# Substitutions in a minibinder against a DNA repair methyltransferase

The target is methylated-DNA--[protein]-cysteine S-methyltransferase from the Terrabacteria group.

Target sequence: MGQTVTWYYCKMIINNEEWIIAASDKGLIFVGQTEQELINYKDKIKNQEIILRENGDKLVRYCNQIKEYFHHQRKVFTLPLDLIGTTFQQVVWNSLLTIPYGQTKYYQEIAEIINRPQATRAVGQAIGANPVLIIVPCHRVIGKNKNLTGFRGGLTLKEHLLKLEQE

Starting binder sequence: MSPEELEERLDSMLDEFKRIGGEPGPRFPKKLEKFSDDELLDLLDRGLTVLYDVQANKRFAAANPSKVKLLQRYIDGAERVIDRR

The two are predicted to dock like this:
Amino acid sequence: MGQTVTWYYCKMIINNEEWIIAASDKGLIFVGQTEQELINYKDKIKNQEIILRENGDKLVRYCNQIKEYFHHQRKVFTLPLDLIGTTFQQVVWNSLLTIPYGQTKYYQEIAEIINRPQATRAVGQAIGANPVLIIVPCHRVIGKNKNLTGFRGGLTLKEHLLKLEQE
Amino acid sequence: MSPEELEERLDSMLDEFKRIGGEPGPRFPKKLEKFSDDELLDLLDRGLTVLYDVQANKRFAAANPSKVKLLQRYIDGAERVIDRR
């Protein structure tokens, strides 16, 4: 039995699509598209008892920056992150934060950045497990044939985010 | 993470690799070919996690150079198998 932790979450609608944002006291924990995805992510974390509480007031800063991003008013996020995952996953996710808005990198380039040039497939799996869409920019990583694999939010969303960042 | 916990995790990971395919070397990648992509990727995630945790504790890593090298060789072998697929 581990420590009890509260995650605050809210739902917001952008361009007729639902977004679910959750944060702990340490920072942003989850950005995804359904409450079920948030519940599924919470349930994967076995070393803590996690209580979900809807509280938009606690999330105003996070929600505002995401809205600004979709409305072409923000290219850089200044949100604290509380990334929960294996050390390897966290190494990969942190490397994604170095990819600037409007730019992309190949999976092989991410593997090189973390000094594991032979780990491209493992890097792809870690990228696909990213719990914080948009802010941890997994959509900015592409395959050499411009394939859009390894993205938790689906190919349609990935294409949308990439196109948004080119406008 | 304590040095004792790091040593246990390192030893456990090395034992797992050894059970799977014996000593690292030219034959080790062949011993892994029977595993699915998902199984190999899970193995790599766990191995790389231990490697990064060990290397983050520079004093522990310096005290255990042979084990760190051995873990790196196992990971390199597994990476070659998955990379060829």

All structures and changes in binding described here are computed predictions, not measurements.

## Round 1: Y52A

Y52, on binder helix 3, rests against target T87, F88 and V91 and hydrogen bonds to the backbone of I114. The Y52A variant's affinity probably sinks far below that of the template, the best design so far.

The variant cannot be placed reliably on the target, likely because alanine leaves a largely hydrophobic patch uncovered. The starting sequence remains the template.

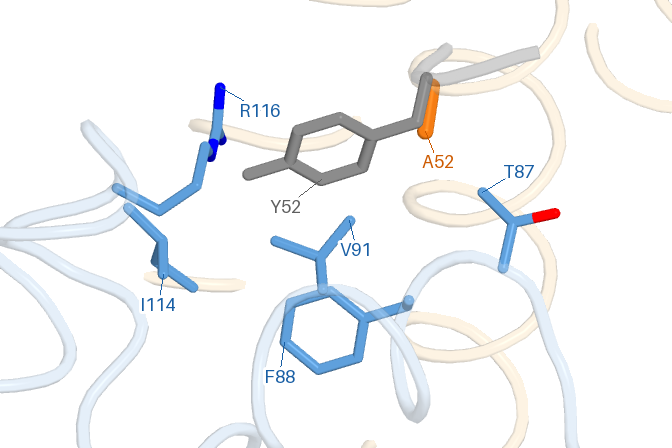
Y52A, with the old side chain in gray, the new one in orange and target T87, F88, V91, I114 and R116 in blue. The close-ups each come from a single predicted structure, whose polar contacts are dashed; the description keeps to bonds found in a majority of the models.

## Round 2: D83N

D83, on binder helix 5, only grazes target Q118. Introduced into this binder, D83N is a predicted improvement for binding.

N83 hydrogen bonds to the backbone of target Q118, and the backbone of binder I82 gains a hydrogen bond to target R121. Unlike aspartate, asparagine can donate a side-chain hydrogen bond, which may explain the gain. D83N joins the template.

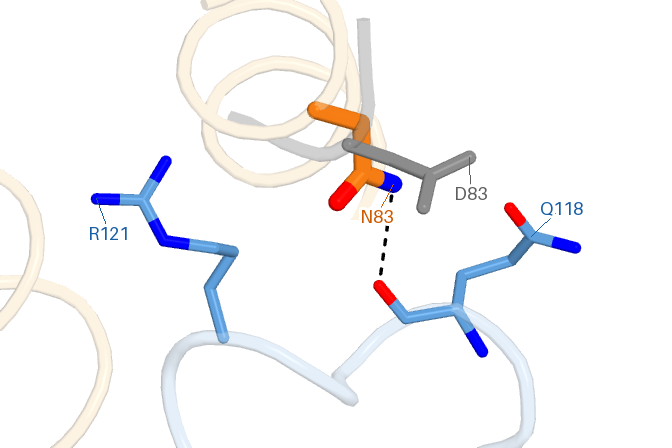
D83N beside target Q118 and R121.

## Round 3: L44F

Binder L44, on helix 3, makes light contact with target A122. The sequence containing L44F is predicted to bind much more loosely.

No dependable complex emerges. The space beside that alanine may be too shallow for an aromatic ring, and the template keeps its leucine.

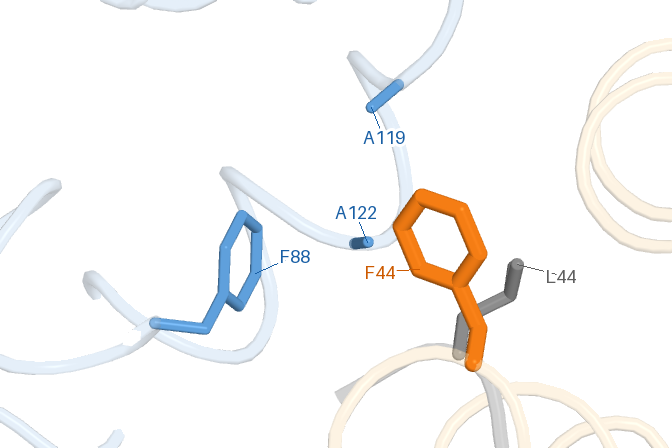
L44F with target F88, A119 and A122.

## Round 4: R85T

R85, in the loop that ends the binder, brushes target R121. Adding R85T to the binder is expected to make binding weaker.

T85 hydrogen bonds to target R121 and removes a pairing of like charges. Both look favorable, so the contacts do not explain the loss. R85 stays.

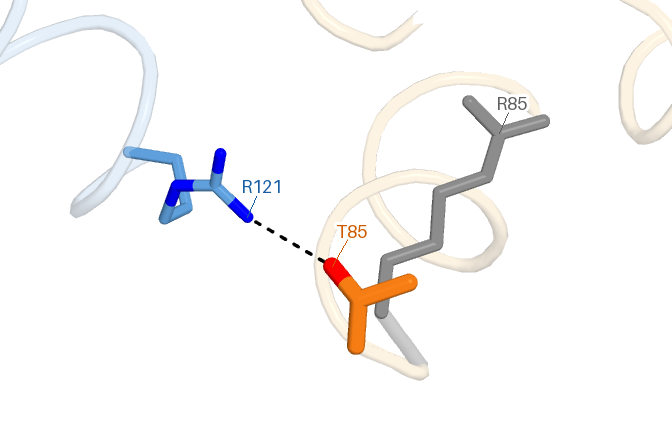
R85T next to target R121.

## Round 5: D37E

D37, on binder helix 3, forms a salt bridge with target R121. The D37E variant's predicted affinity falls below the template's.

E37 makes the same bridge, so charge alone does not seem to be enough. The longer side chain may cost more to hold in position. D37 is retained.

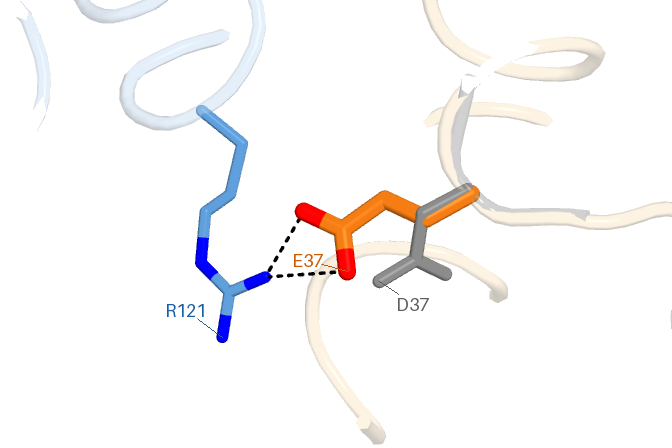
D37E alongside target R121.

## Round 6: E79N

On binder helix 5, E79 forms a salt bridge with target R116 and lies against Q118 and A119. In this binder, E79N is modelled as a roughly neutral change.

N79 still touches Q118 and A119, but target R116 loses its bridges to both position 79 and binder D76. Binder L51 now leans on that arginine and Q55 hydrogen bonds to it, which may compensate. The template keeps E79.

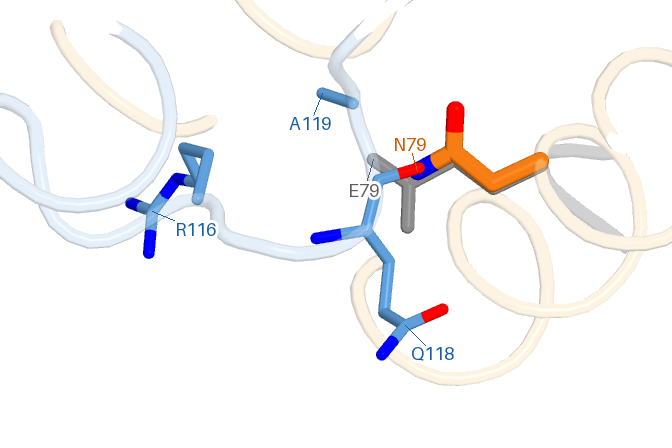
E79N among target R116, Q118 and A119.

## Round 7: T49Y and D53S

Both binder positions lie on helix 3 and touch target T87. D53 also hydrogen bonds to that threonine, and T49 to the backbone of target F88. The sequence containing T49Y and D53S is predicted to bind far more loosely.

Its placement on the target is uncertain. Tyrosine may crowd the target backbone, or serine may fall short of T87, but the effects cannot be separated. Neither is kept.

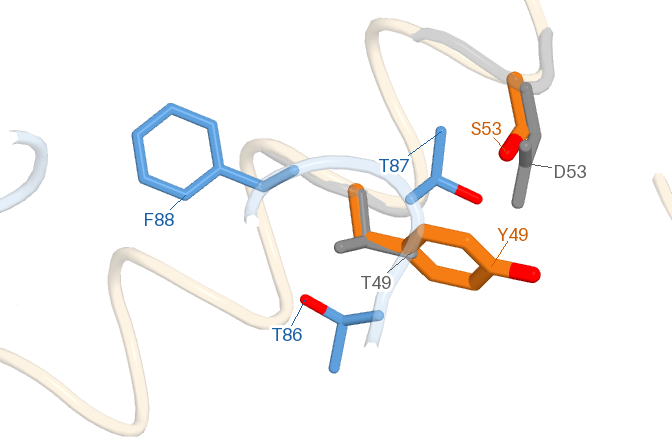
T49Y and D53S laid onto the template's pose, with target T86, T87 and F88.

## Round 8: E79I

Binder E79 still pairs with target R116 and contacts the loop residues Q118 and A119. Adding E79I is expected to make binding much weaker.

No reliable binding arrangement is found. Since asparagine is tolerated here, lost charge alone is an unlikely cause. A branched, nonpolar side chain probably suits this polar spot poorly. E79 remains.

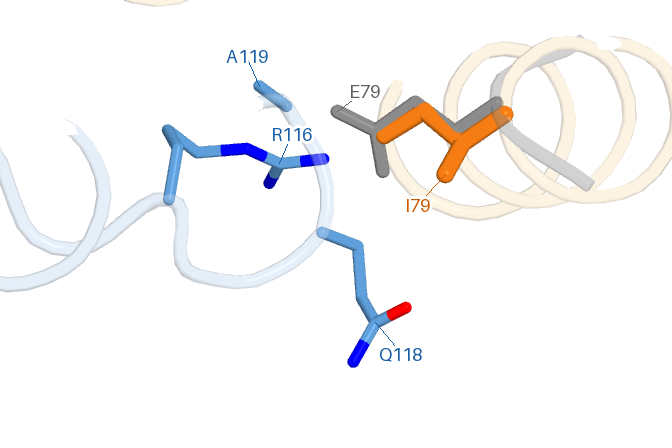
E79I superimposed on the template's pose, near target R116, Q118 and A119.

## Round 9: L48E

L48, on binder helix 3, nestles against target F88 and R116. The L48E variant's computed affinity drops far below the template's.

E48 touches both residues and even adds a salt bridge with R116. That bridge probably cannot repay the cost of stripping water from a carboxylate beside a phenyl ring. The leucine stays.

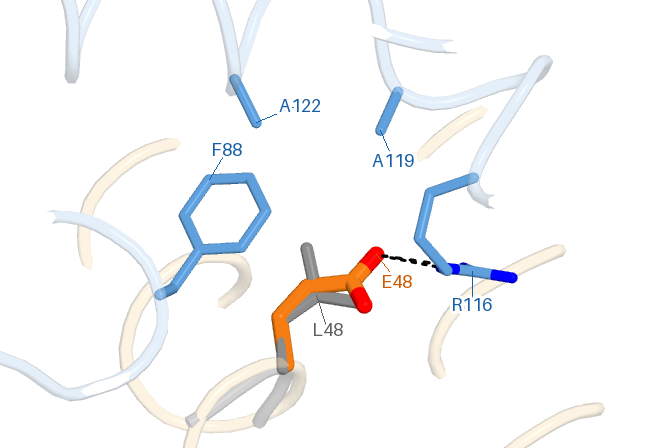
L48E with target F88, R116, A119 and A122.

## Round 10: L41N and Y52E

Binder L41, on helix 3, lies against target R121, A122 and Q125. Binder Y52 covers target F88 and V91 and hydrogen bonds to the I114 backbone. Introduced together, L41N and Y52E are a large predicted setback.

The variant has no convincing bound structure. Making two large packing residues smaller and more polar likely undermines the interface, though neither can be blamed alone. Both substitutions are dropped.

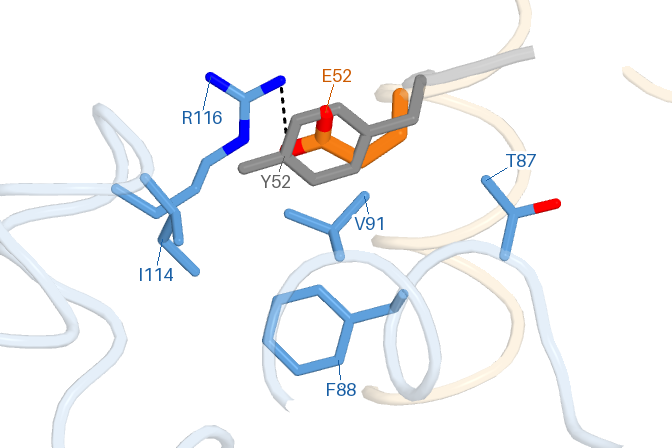
Y52E facing target T87, F88, V91, I114 and R116.

## Round 11: I82D

I82, on binder helix 5, touches target R121 and hydrogen bonds to it through its own backbone. The sequence containing I82D is predicted to bind more tightly.

D82 stays against the arginine and forms a salt bridge with it. R121 apparently welcomes a second acidic partner alongside binder D37. I82D joins D83N in the template.

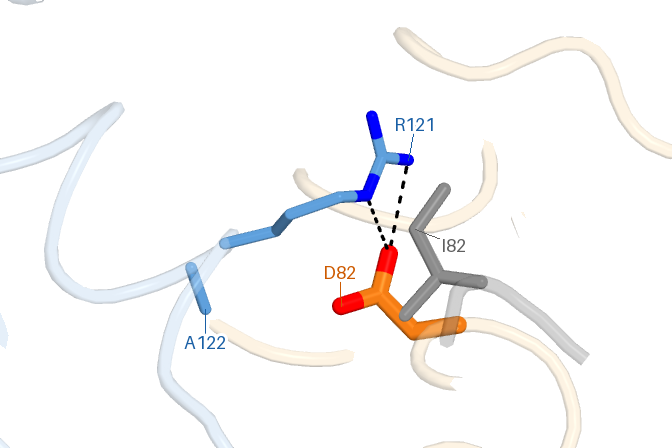
I82D beside target R121 and A122.

## Round 12: D45S and T49M

On helix 3, binder D45 hydrogen bonds to target T86 and touches F88, while binder T49 touches target T87 and bonds to the F88 backbone. Adding D45S and T49M is expected to weaken binding greatly.

S45 instead bonds to target Q125, and M49 meets T86. Binder D37 loses its salt bridge and Y52 its backbone partner, despite some new contacts for each. This suggests that helix 3 shifts without its polar anchors. Neither substitution is kept.

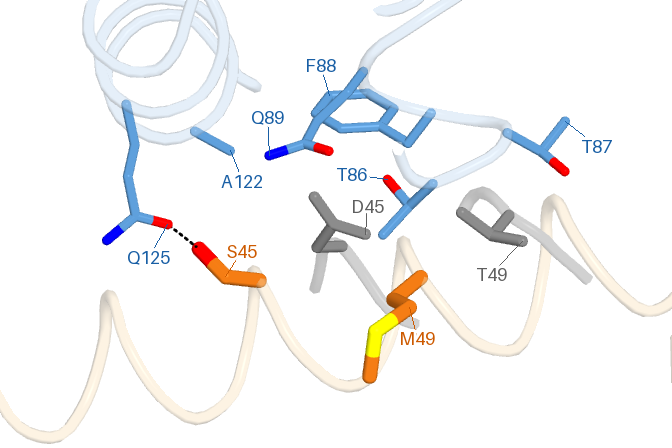
D45S and T49M with target residues including T86, T87, F88 and Q125.

## Round 13: D82Y

Binder D82 holds target R121 in a salt bridge. The D82Y variant's predicted affinity sinks far below the template's.

Y82 lies against target R121 and A122 and makes a backbone hydrogen bond to the arginine, but the bridge is gone. Binder L41, D45 and N83 also give up contacts, although N83 finds the R121 backbone. Lost charge and added bulk may both contribute. D82 stays.

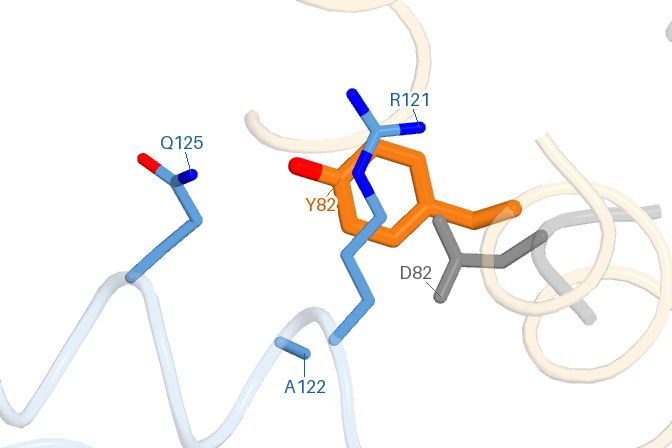
D82Y near target R121, A122 and Q125.

## Round 14: D42N

D42, on binder helix 3, only just reaches target Q125. Introduced here, D42N is predicted to be about neutral for binding.

N42 makes no lasting contact with the target, so the position probably lies too far toward the edge to matter much. The template is unchanged.

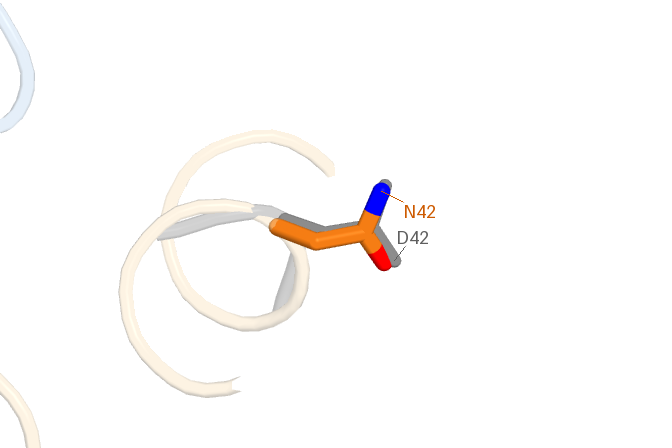
D42N, with no target residue close enough to be drawn.

## Round 15: E79Q and D82A

Binder E79 forms a salt bridge with target R116 and touches Q118, while binder D82 bridges to target R121. The sequence containing E79Q and D82A is predicted to bind much more loosely.

Q79 touches target Q118 and A119, and A82 still meets R121, but both bridges vanish, as does that of binder D76. Binder L51, Y52 and Q55 pick up contacts with target R116. E79N tolerates a similar rearrangement, which casts suspicion on D82A without isolating it. Both acids stay.

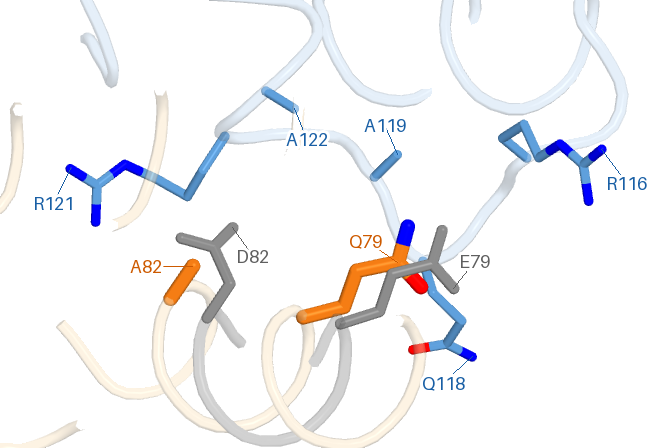
E79Q and D82A with target R116, Q118, A119, R121 and A122.

## Round 16: P29E and Y52F

P29, on binder helix 2, has no persistent target contact. Binder Y52 sits against target F88 and V91 and hydrogen bonds to the I114 backbone. Adding P29E and Y52F is expected to make binding tighter.

F52 keeps the hydrophobic contacts without the hydrogen bond, suggesting that the ring matters more than the hydroxyl. E29 does not engage the target either, but could affect its own helix or the binder's overall charge. The gain cannot be assigned to one substitution, and both enter the template.

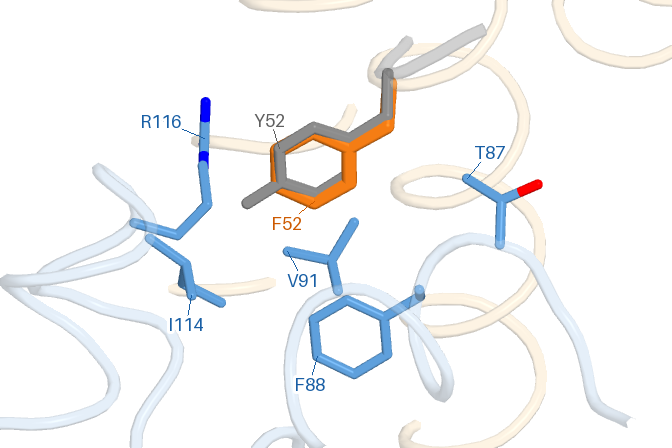
Y52F with target T87, F88, V91, I114 and R116.

## Round 17: T49G and F52H

Binder T49 touches target T87 and bonds to the F88 backbone, while binder F52 covers target F88 and V91. With T49G and F52H, predicted affinity falls below the template's.

G49 only skims target T87 and F88, and H52 retains V91 but loses F88. Binder L44, D53 and E79 lose contacts too. Glycine may loosen the helix, and histidine may be too polar for this patch. Neither is carried forward.

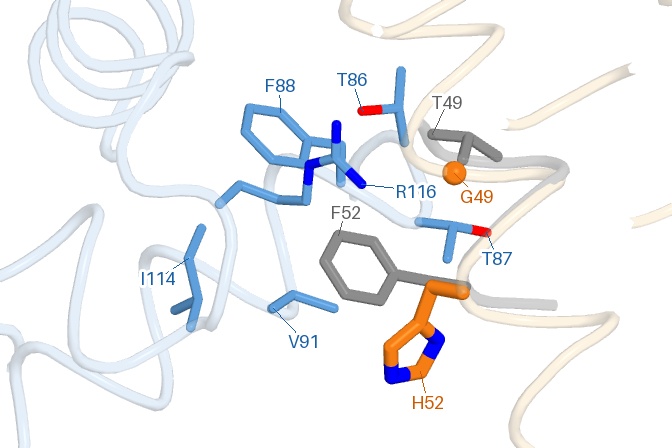
T49G and F52H with target residues including T87, F88 and V91.

## The resulting design

The best design of the series comes from round 16 and carries P29E, Y52F, I82D and D83N. It is predicted to bind far better than the starting sequence, and its interface is modelled with confidence.

Final sequence: MSPEELEERLDSMLDEFKRIGGEPGPRFEKKLEKFSDDELLDLLDRGLTVLFDVQANKRFAAANPSKVKLLQRYIDGAERVDNRR

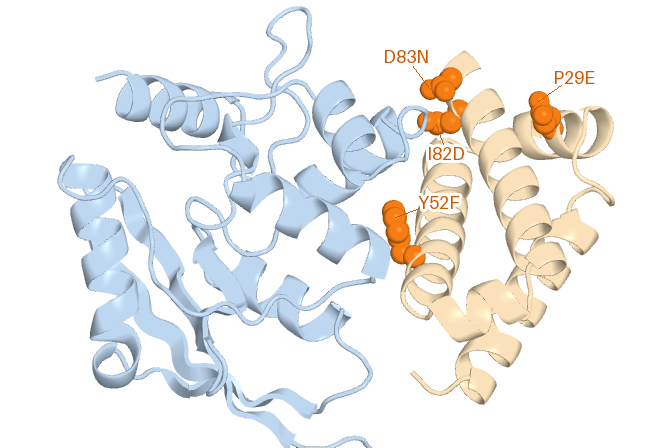
The whole final complex, with the target in pale blue, the binder in pale orange and side chains that differ from the start as orange spheres.

## What this target wants from a binder

On binder helix 3, the predictions favor a hydrophobic face: leucines at 41 and 44 against target A122, leucine at 48 against target F88, and phenylalanine or tyrosine at 52 over target F88 and V91. Beside these, they favor keeping the short polar side chains of binder D45, T49 and D53, which hydrogen bond along target T86 to F88.

Around the target's arginines, they favor acids, especially aspartates at binder positions 37 and 82 for R121. Binder D76 and E79 pair with target R116, although asparagine serves about as well at 79. At binder position 83, asparagine suits the backbone of target Q118.

The predictions argue against aromatic bulk at binder positions 44 and 82, glutamate at 37 or 48, alanine at 52, isoleucine at 79 and threonine at 85. As L48E and R85T suggest, an added salt bridge or hydrogen bond does not by itself mean tighter predicted binding.